The site on this UTRA domain-containing protein from Geodermatophilaceae posed a mixed chemical problem. Leucines lay among arginines, an aspartate and small polar side chains, so a binder had to cover greasy surface while finding partners for the polar groups around it. The starting design was a helical minibinder of 85 residues.

Target sequence: MEIEYLDRGARDAATPPGVRPPDWSHAEVSRLRLVVQCIRAGRIPSDVLSLRSLRLRTDPDDPGRVRTELSYDRTLTLAFKADSSPITAMLDIAPTRTDSGR

Starting binder: MSLEELYLYFATAGLLFAFNPRLFEAQKETLVELLRDNKDEIPEIMKEGLKQFKELAKEEGADPEEQAKAFKEVMKKEIEEIKKQ

The predicted pose of the binder on its target:
């Protein structure tokens, strides 16, 4: 699938030459790149959503989105534009929600 | 492509080999090309890639050693073909 990056840091880390943003950890970048490589290999959203190791879960605030935590600080979100060919995943980064903010 | 990205590409190919095999053959072809372009680094890529793949296989609920052994055998055959060229 194709990827539309809504976050500059994620775009820079996931596209050549692959620059890690200074405020991102190596673990966050590795996790981002894993998810990105699975999206690129997949043809339809279920190809990615079926991989339990990615820990993609429905966003409780937006049922049209899935999310996975990169860290306590950053969460990767995906929305799929199923009307495009190839299908496009819209990839964004948001702060990880705290339980107090439910 | 950095070595860290090659490790992840190797591990991602293992993930598809084990848990989405319909996508594996295309990914294997690309992985083989990347290994051919990085022959001197193949031992390190295989070592770190299998290590990362084991962690992914564990998170999928599978036996990491069994899955890594199976994927290693497939890739050893491909790497032997690379070395003949």

All structures and changes in binding described here came from computation, not measurement.

At the start, the binder's first helix lay along the target's Arg33, Leu34 and Gln37 and reached Leu51. Its second helix and the preceding loop met Asp47, while its third helix met Leu34 and the stretch from Leu51 to Arg55. Each variant was compared with the parent sequence, meaning the best design up to that point. Swapped residues always belong to the binder.

## Variant 1: positions 59 and 74

Under Glu59 to Ala and Val74 to Phe, predicted affinity fell sharply. Glu59, on the third helix, had formed a salt bridge with the target's Arg55. Alanine still touched the target's Ser53 but could not pair with a charge, and gains elsewhere did not compensate. Position 74, on the fourth helix, had no lasting target contact either way. The lost bridge was a plausible cause, though phenylalanine might also have disturbed the binder's fold.

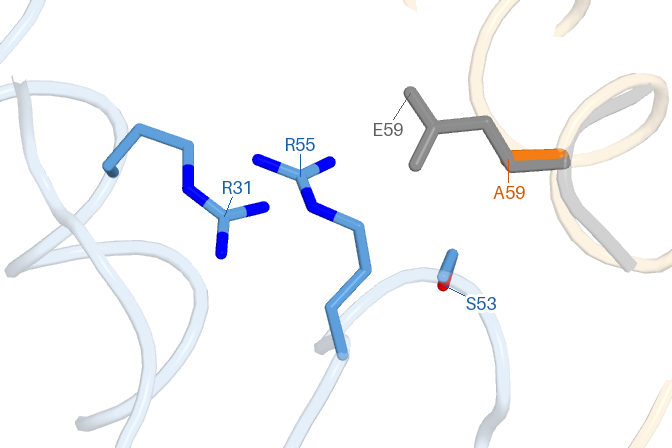
Glu59 to Ala near the target's Arg31, Ser53 and Arg55, with the old side chain gray, the new one orange and target residues blue. Dashes in these pictures mark polar contacts in a single prediction; the discussion ignores those that don't recur across predictions.

## Variant 2: positions 56 and 60

Leu56 to Phe with Glu60 to Asp yielded a binder predicted to grip far less firmly than the parent sequence. Leu56 had rested against the target's Leu34 and Ser53, while Glu60 had hydrogen-bonded to the Ser53 side chain and the backbone of Arg52 and Ser53. The variant could not be placed reliably, so crowding by the ring and the shorter reach of aspartate remained conjectures.

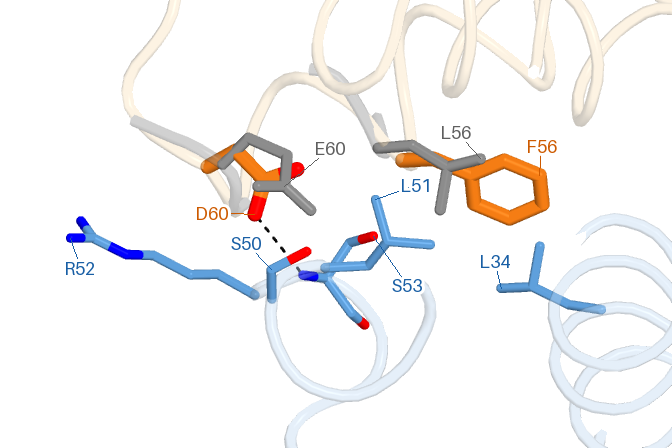
Leu56 to Phe and Glu60 to Asp, with the target's Leu34 and Ser50 through Ser53.

## Variant 3: positions 8 and 20

With Leu8 to Phe and Asn20 to Asp in place, the binder appeared to bind far worse in the model. Leu8 had lain against the target's Arg33, Leu34 and Gln37, and the loop residue Asn20 had hydrogen-bonded to the backbone of the target's Asp47. No trustworthy complex emerged. The ring may have been too bulky, or the new carboxylate may have been repelled by Asp47.

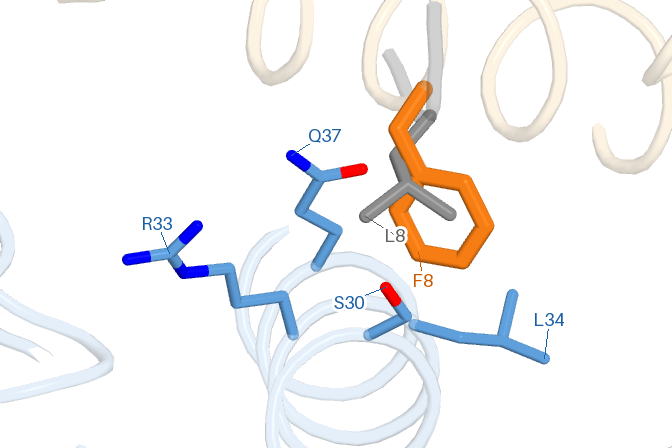
Leu8 to Phe beside the target's Ser30, Arg33, Leu34 and Gln37.

## Variant 4: positions 27 and 60

For Gln27 to Tyr with Glu60 to Asp, computed affinity was greatly diminished. On the second helix, tyrosine made fuller contact with the target's Ala41 than glutamine had, and hydrogen-bonded to its Gln37. Asp60 kept its bonds to the target's Ser53 but lost the Arg52 backbone and Leu51. This suggested that glutamate's extra methylene was needed to span the segment.

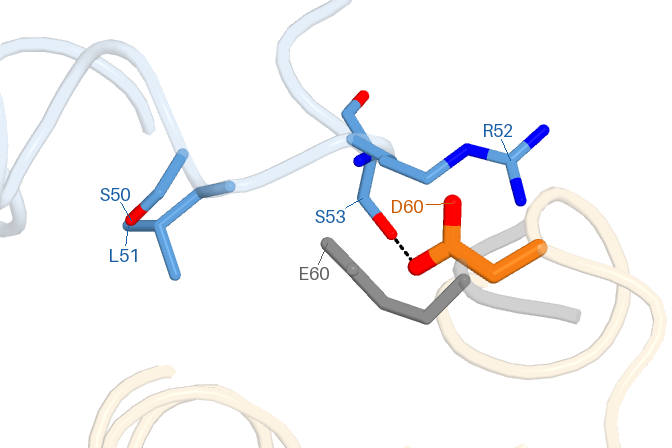
Glu60 to Asp against the target's Ser50, Leu51, Arg52 and Ser53.

## Variant 5: positions 16 and 22

It seemed that Leu16 to Glu and Arg22 to Leu left predicted affinity much lower. Leu16 had only grazed the target's Ala41, whereas Arg22 had formed a salt bridge with its Asp47. The binding mode became uncertain. Leucine could not supply that bridge, and glutamate may have brought an unpaired charge into nonpolar surroundings.

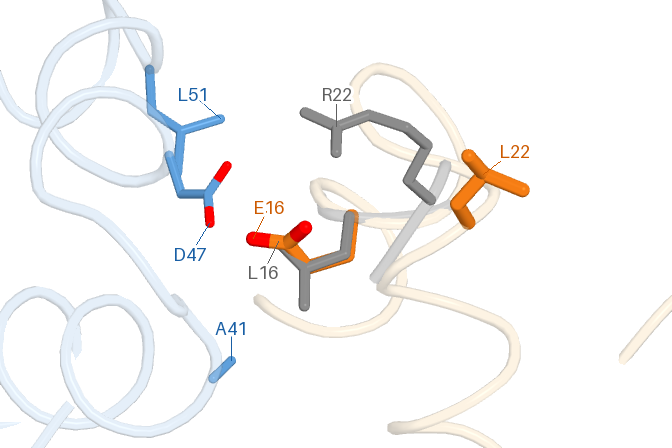
Leu16 to Glu and Arg22 to Leu laid onto the earlier design's pose, near the target's Ala41, Asp47 and Leu51.

## Variant 6: positions 12 and 23

Under Thr12 to Arg and Leu23 to Phe, modelled affinity dropped steeply. Thr12 had hydrogen-bonded to the target's Gln37, and Leu23 had leaned on its Arg43 and Asp47. Both replacements were larger and may not have fitted, but without a dependable structure neither could be singled out.

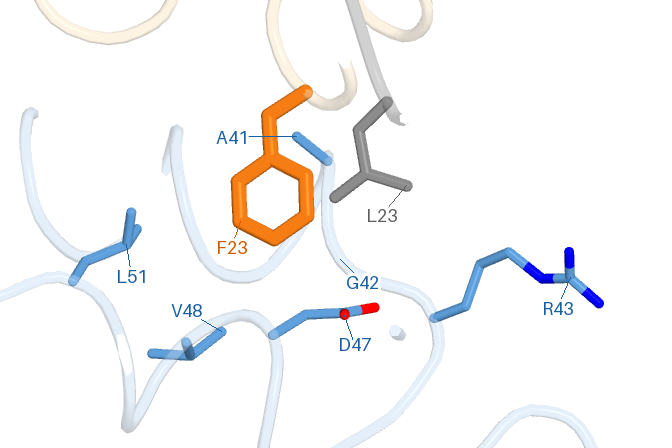
Leu23 to Phe among the target's Ala41, Gly42, Arg43, Asp47, Val48 and Leu51.

## Variant 7: positions 5 and 60

Glu5 to Tyr with Glu60 to Asp gave a binder expected to hold the target far more weakly. Glu5, on the first helix, had touched the target's Arg33. The new contacts could not be resolved, but every variant carrying Asp60 had fared badly, which cast suspicion on the shortened acid.

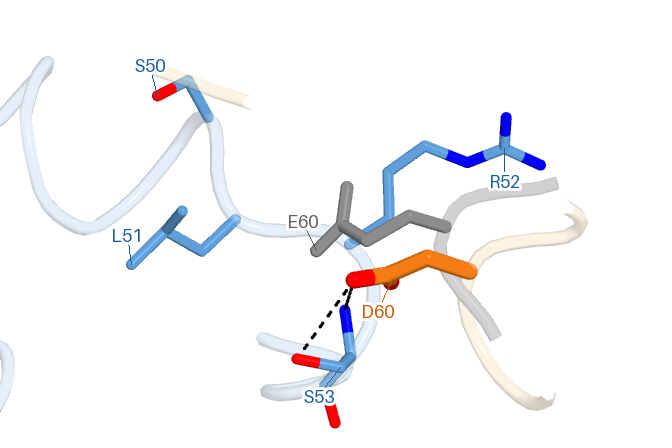
Glu60 to Asp beside the target's segment from Ser50 to Ser53.

## Variant 8: positions 5 and 9

With Glu5 to Tyr and Tyr9 to Thr in place, the binder was predicted to outbind the parent sequence. Tyr5 kept contact with the target's Arg33, offering a flat ring of the kind that suits arginine. Thr9 added a hydrogen bond to the target's Gln37, which Tyr9 had merely touched, and the binder's Met1 now reached the target's Pro16. Credit could not be divided, but Tyr5 was evidently tolerable here, pointing further toward Asp60 in variant 7. Both swaps were carried forward into a new parent sequence.

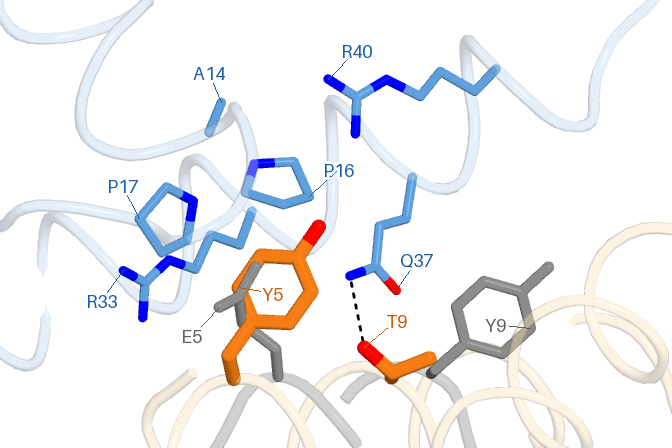
Glu5 to Tyr and Tyr9 to Thr, with the target's Ala14, Pro16, Pro17, Arg33, Gln37 and Arg40.

## Variant 9: positions 15 and 16

After Leu15 to Met and Leu16 to Asn, predicted affinity stood far below that of the parent sequence. Leu15 had covered the target's Leu51, and Leu16 had brushed its Cys38, Ala41 and Leu51. The model settled on no credible arrangement. A more flexible chain beside a polar amide may have covered this greasy patch poorly.

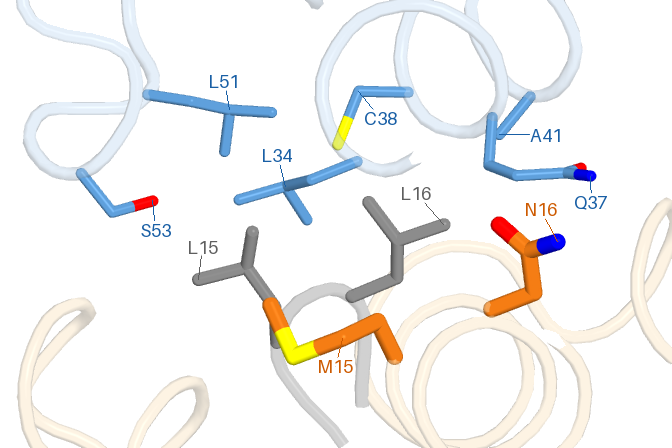
Leu15 to Met and Leu16 to Asn facing the target's Leu34, Gln37, Cys38, Ala41, Leu51 and Ser53.

## Variant 10: positions 5 and 22

Tyr5 to Gly and Arg22 to Pro seemed to leave computed affinity lower. Glycine gave up the contact with the target's Arg33, and proline lost the salt bridge to its Asp47. The binder's Met1 and Glu4 also parted from the target's Pro16 and His26, respectively. Both new residues tend to destabilize helices, which may have added to the cost.

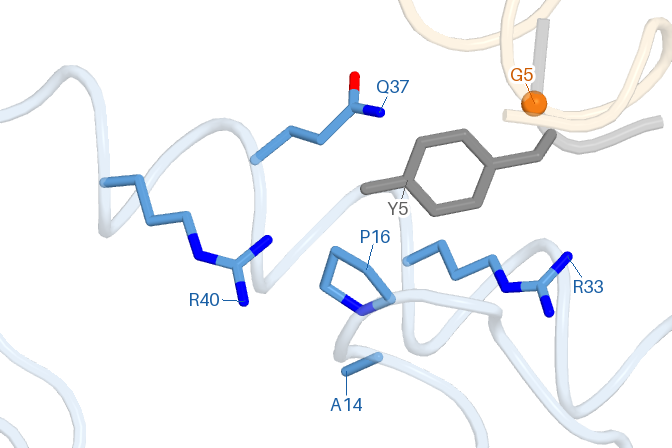
Tyr5 to Gly near the target's Ala14, Pro16, Arg33, Gln37 and Arg40.

## Variant 11: positions 8 and 60

Under Leu8 to Ala and Glu60 to Asn, expected affinity moved far downward. Alanine no longer reached the target's Arg33 or Leu34. Asparagine kept a hydrogen bond to the Ser53 side chain but lost the target's backbone at Arg52 and Ser53. As with aspartate, a shorter residue seemed unable to do glutamate's job, although the loss at position 8 could have mattered as much.

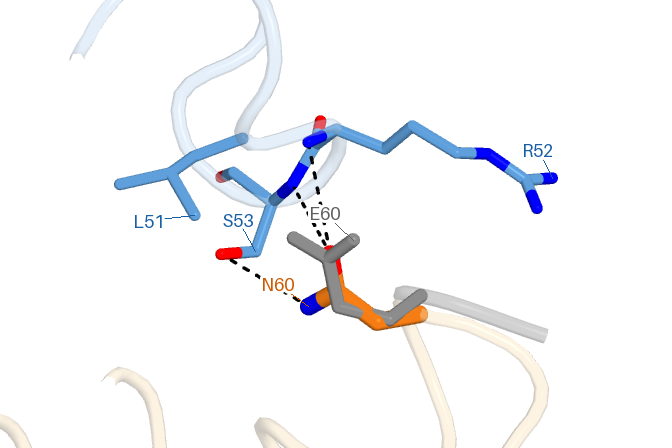
Glu60 to Asn beside the target's Leu51, Arg52 and Ser53.

## Variant 12: positions 56 and 59

Leu56 to Trp with Glu59 to Lys yielded a far weaker predicted grip, and the binder's placement was unreliable. Tryptophan may have overfilled leucine's space against the target's Leu34. Lysine put a positive charge where glutamate had paired with the target's Arg55, inviting repulsion.

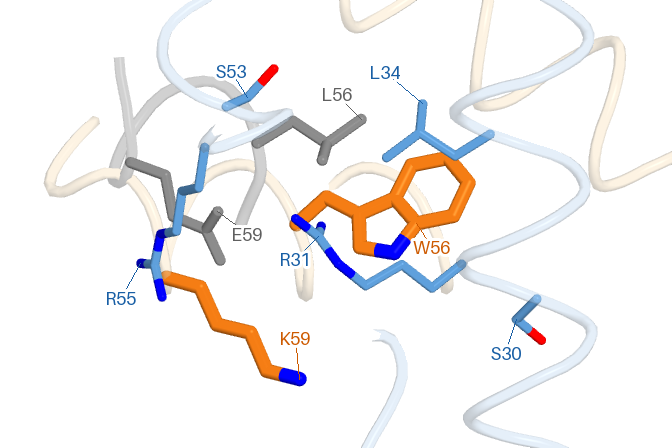
Leu56 to Trp and Glu59 to Lys, with the target's Ser30, Arg31, Leu34, Ser53 and Arg55.

## Variant 13: positions 1 and 15

With Met1 to Ile and Leu15 to Asn in place, the binder was computed to fall well short of the parent sequence. At the N-terminus, isoleucine left the target's Pro16 and only skimmed Pro17. Asn15 found a hydrogen bond to the target's Ser53 but abandoned Leu51, as did the binder's Glu60. The polar bond was probably a poor trade for hydrophobic cover.

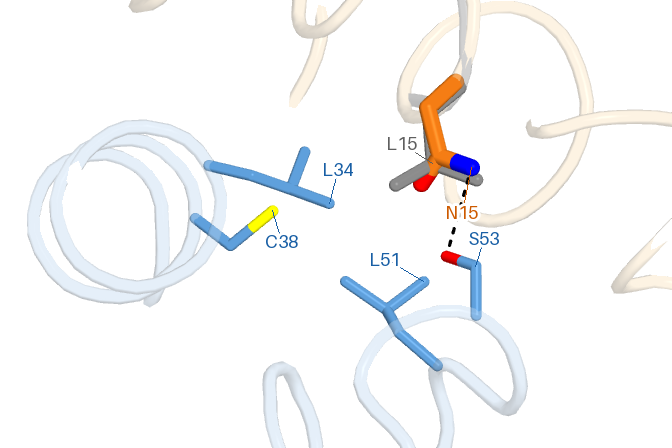
Leu15 to Asn near the target's Leu34, Cys38, Leu51 and Ser53.

## Variant 14: positions 1 and 15

For Met1 to Leu with Leu15 to Phe, predicted affinity was diminished. Leu1 touched the target's Pro16 and Pro17, and Phe15 spread beyond Leu51 to Leu34, Cys38 and Ser53. However, the binder's Leu8 lost the target's Leu34, and Glu59 lost its salt bridge to Arg55. The ring may have gained its contacts by displacing useful ones nearby.

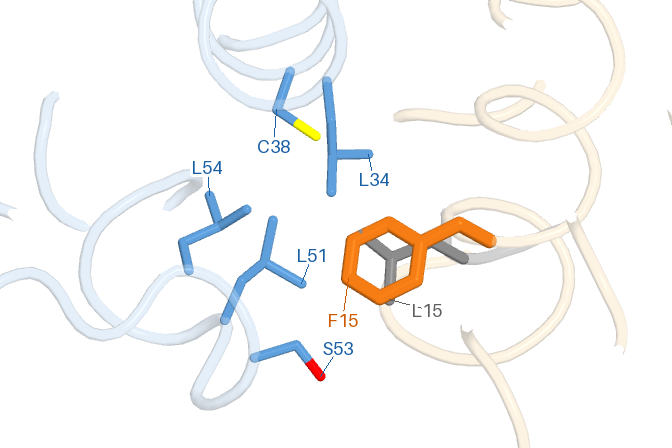
Leu15 to Phe among the target's Leu34, Cys38, Leu51, Ser53 and Leu54.

## Variant 15: positions 27 and 67

It seemed that Gln27 to Phe and Gln67 to Lys left predicted affinity higher. In the parent sequence, Gln27 had hydrogen-bonded to the target's Gln37. Phenylalanine lay against that residue instead, perhaps shielding the bonds it made with the binder's threonines. Position 67, on the fourth helix, stayed clear of the target, so the ring was the likelier contributor, though it was not tested alone. Both swaps entered the parent sequence.

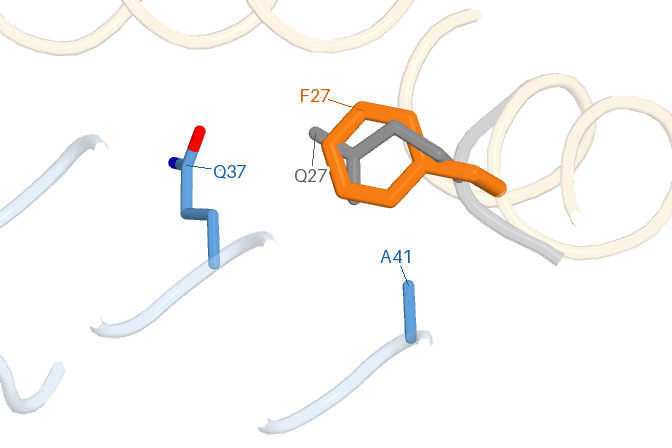
Gln27 to Phe beside the target's Gln37 and Ala41.

## Variant 16: positions 7 and 9

Under Tyr7 to Gln and Thr9 to Ala, modelled affinity moved downward. Position 7 made no sustained target contact before or after. Alanine lacked the hydroxyl with which Thr9 had bonded to the target's Gln37, supporting a role for that bond, although an effect of Gln7 on the fold remained possible.

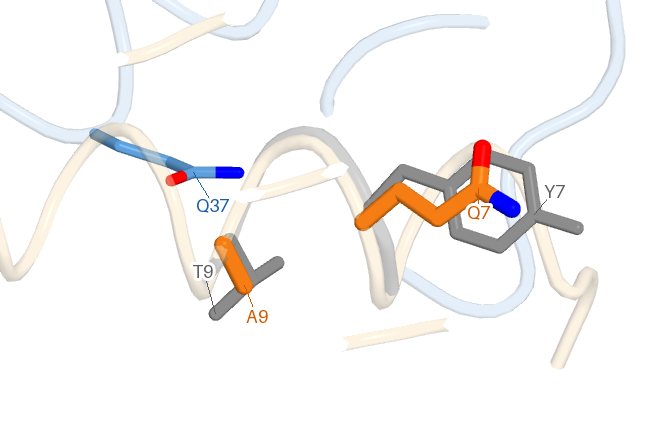
Thr9 to Ala and Tyr7 to Gln, with the target's Gln37.

## Variant 17: positions 4 and 56

Glu4 to Met with Leu56 to Ala gave a binder predicted to grip much less firmly, with no convincing docked structure. Methionine could hardly replace Glu4's hydrogen bond to the target's His26, and alanine was probably too small to cover its Leu34 and Ser53. Variants with larger and smaller residues at position 56 had now all done badly, though always with a second swap.

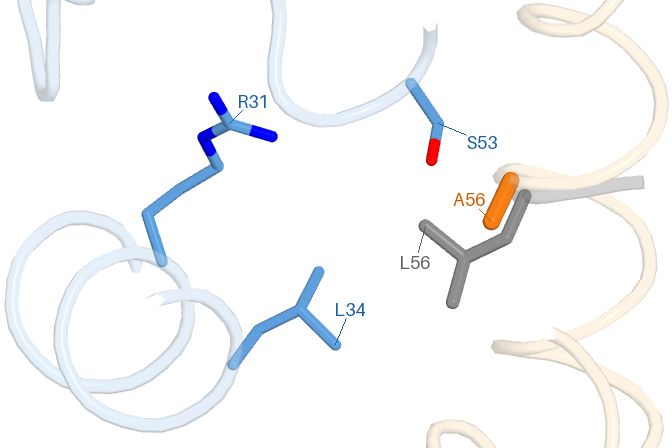
Leu56 to Ala near the target's Arg31, Leu34 and Ser53.

## What the target asked of a binder

Variant 15 was the best design overall, with a confidently modelled interface and better predicted binding than the start. It carried Glu5 to Tyr, Tyr9 to Thr, Gln27 to Phe and Gln67 to Lys.

Final binder: MSLEYLYLTFATAGLLFAFNPRLFEAFKETLVELLRDNKDEIPEIMKEGLKQFKELAKEEGADPEEKAKAFKEVMKKEIEEIKKQ

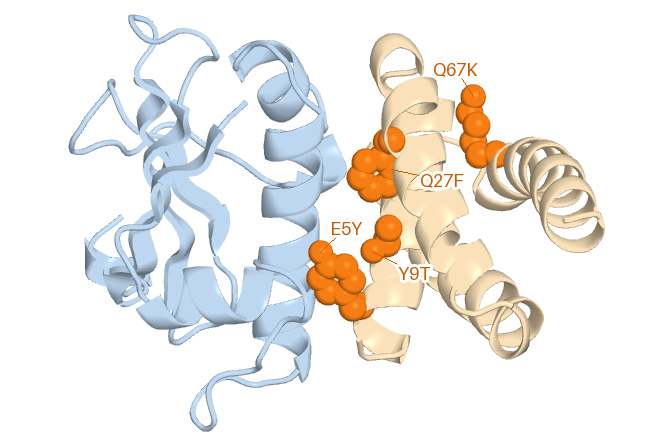
The final complex, with the target pale blue, the binder pale orange and the side chains that differ from the start as orange spheres.

The predictions favored leucine at binder positions 8, 15 and 56, over the target's Leu34 and Leu51, with leucines also kept at 16 and 23. Around the target's Gln37, they favored small hydrogen-bonding side chains, Thr9 and Thr12, and the ring of Phe27. Tyr5 suited the target's Arg33.

The favored polar anchors were the binder's Asn20 and Arg22 at the target's Asp47, Glu59 at Arg55, Glu4 at His26 and a full-length Glu60 along the backbone of Arg52 and Ser53. Because swaps came in pairs, each preference remained an inference. Taken together, the predictions argued against shortening Glu60, removing either salt bridge, and making the interface leucines bulkier, smaller or polar.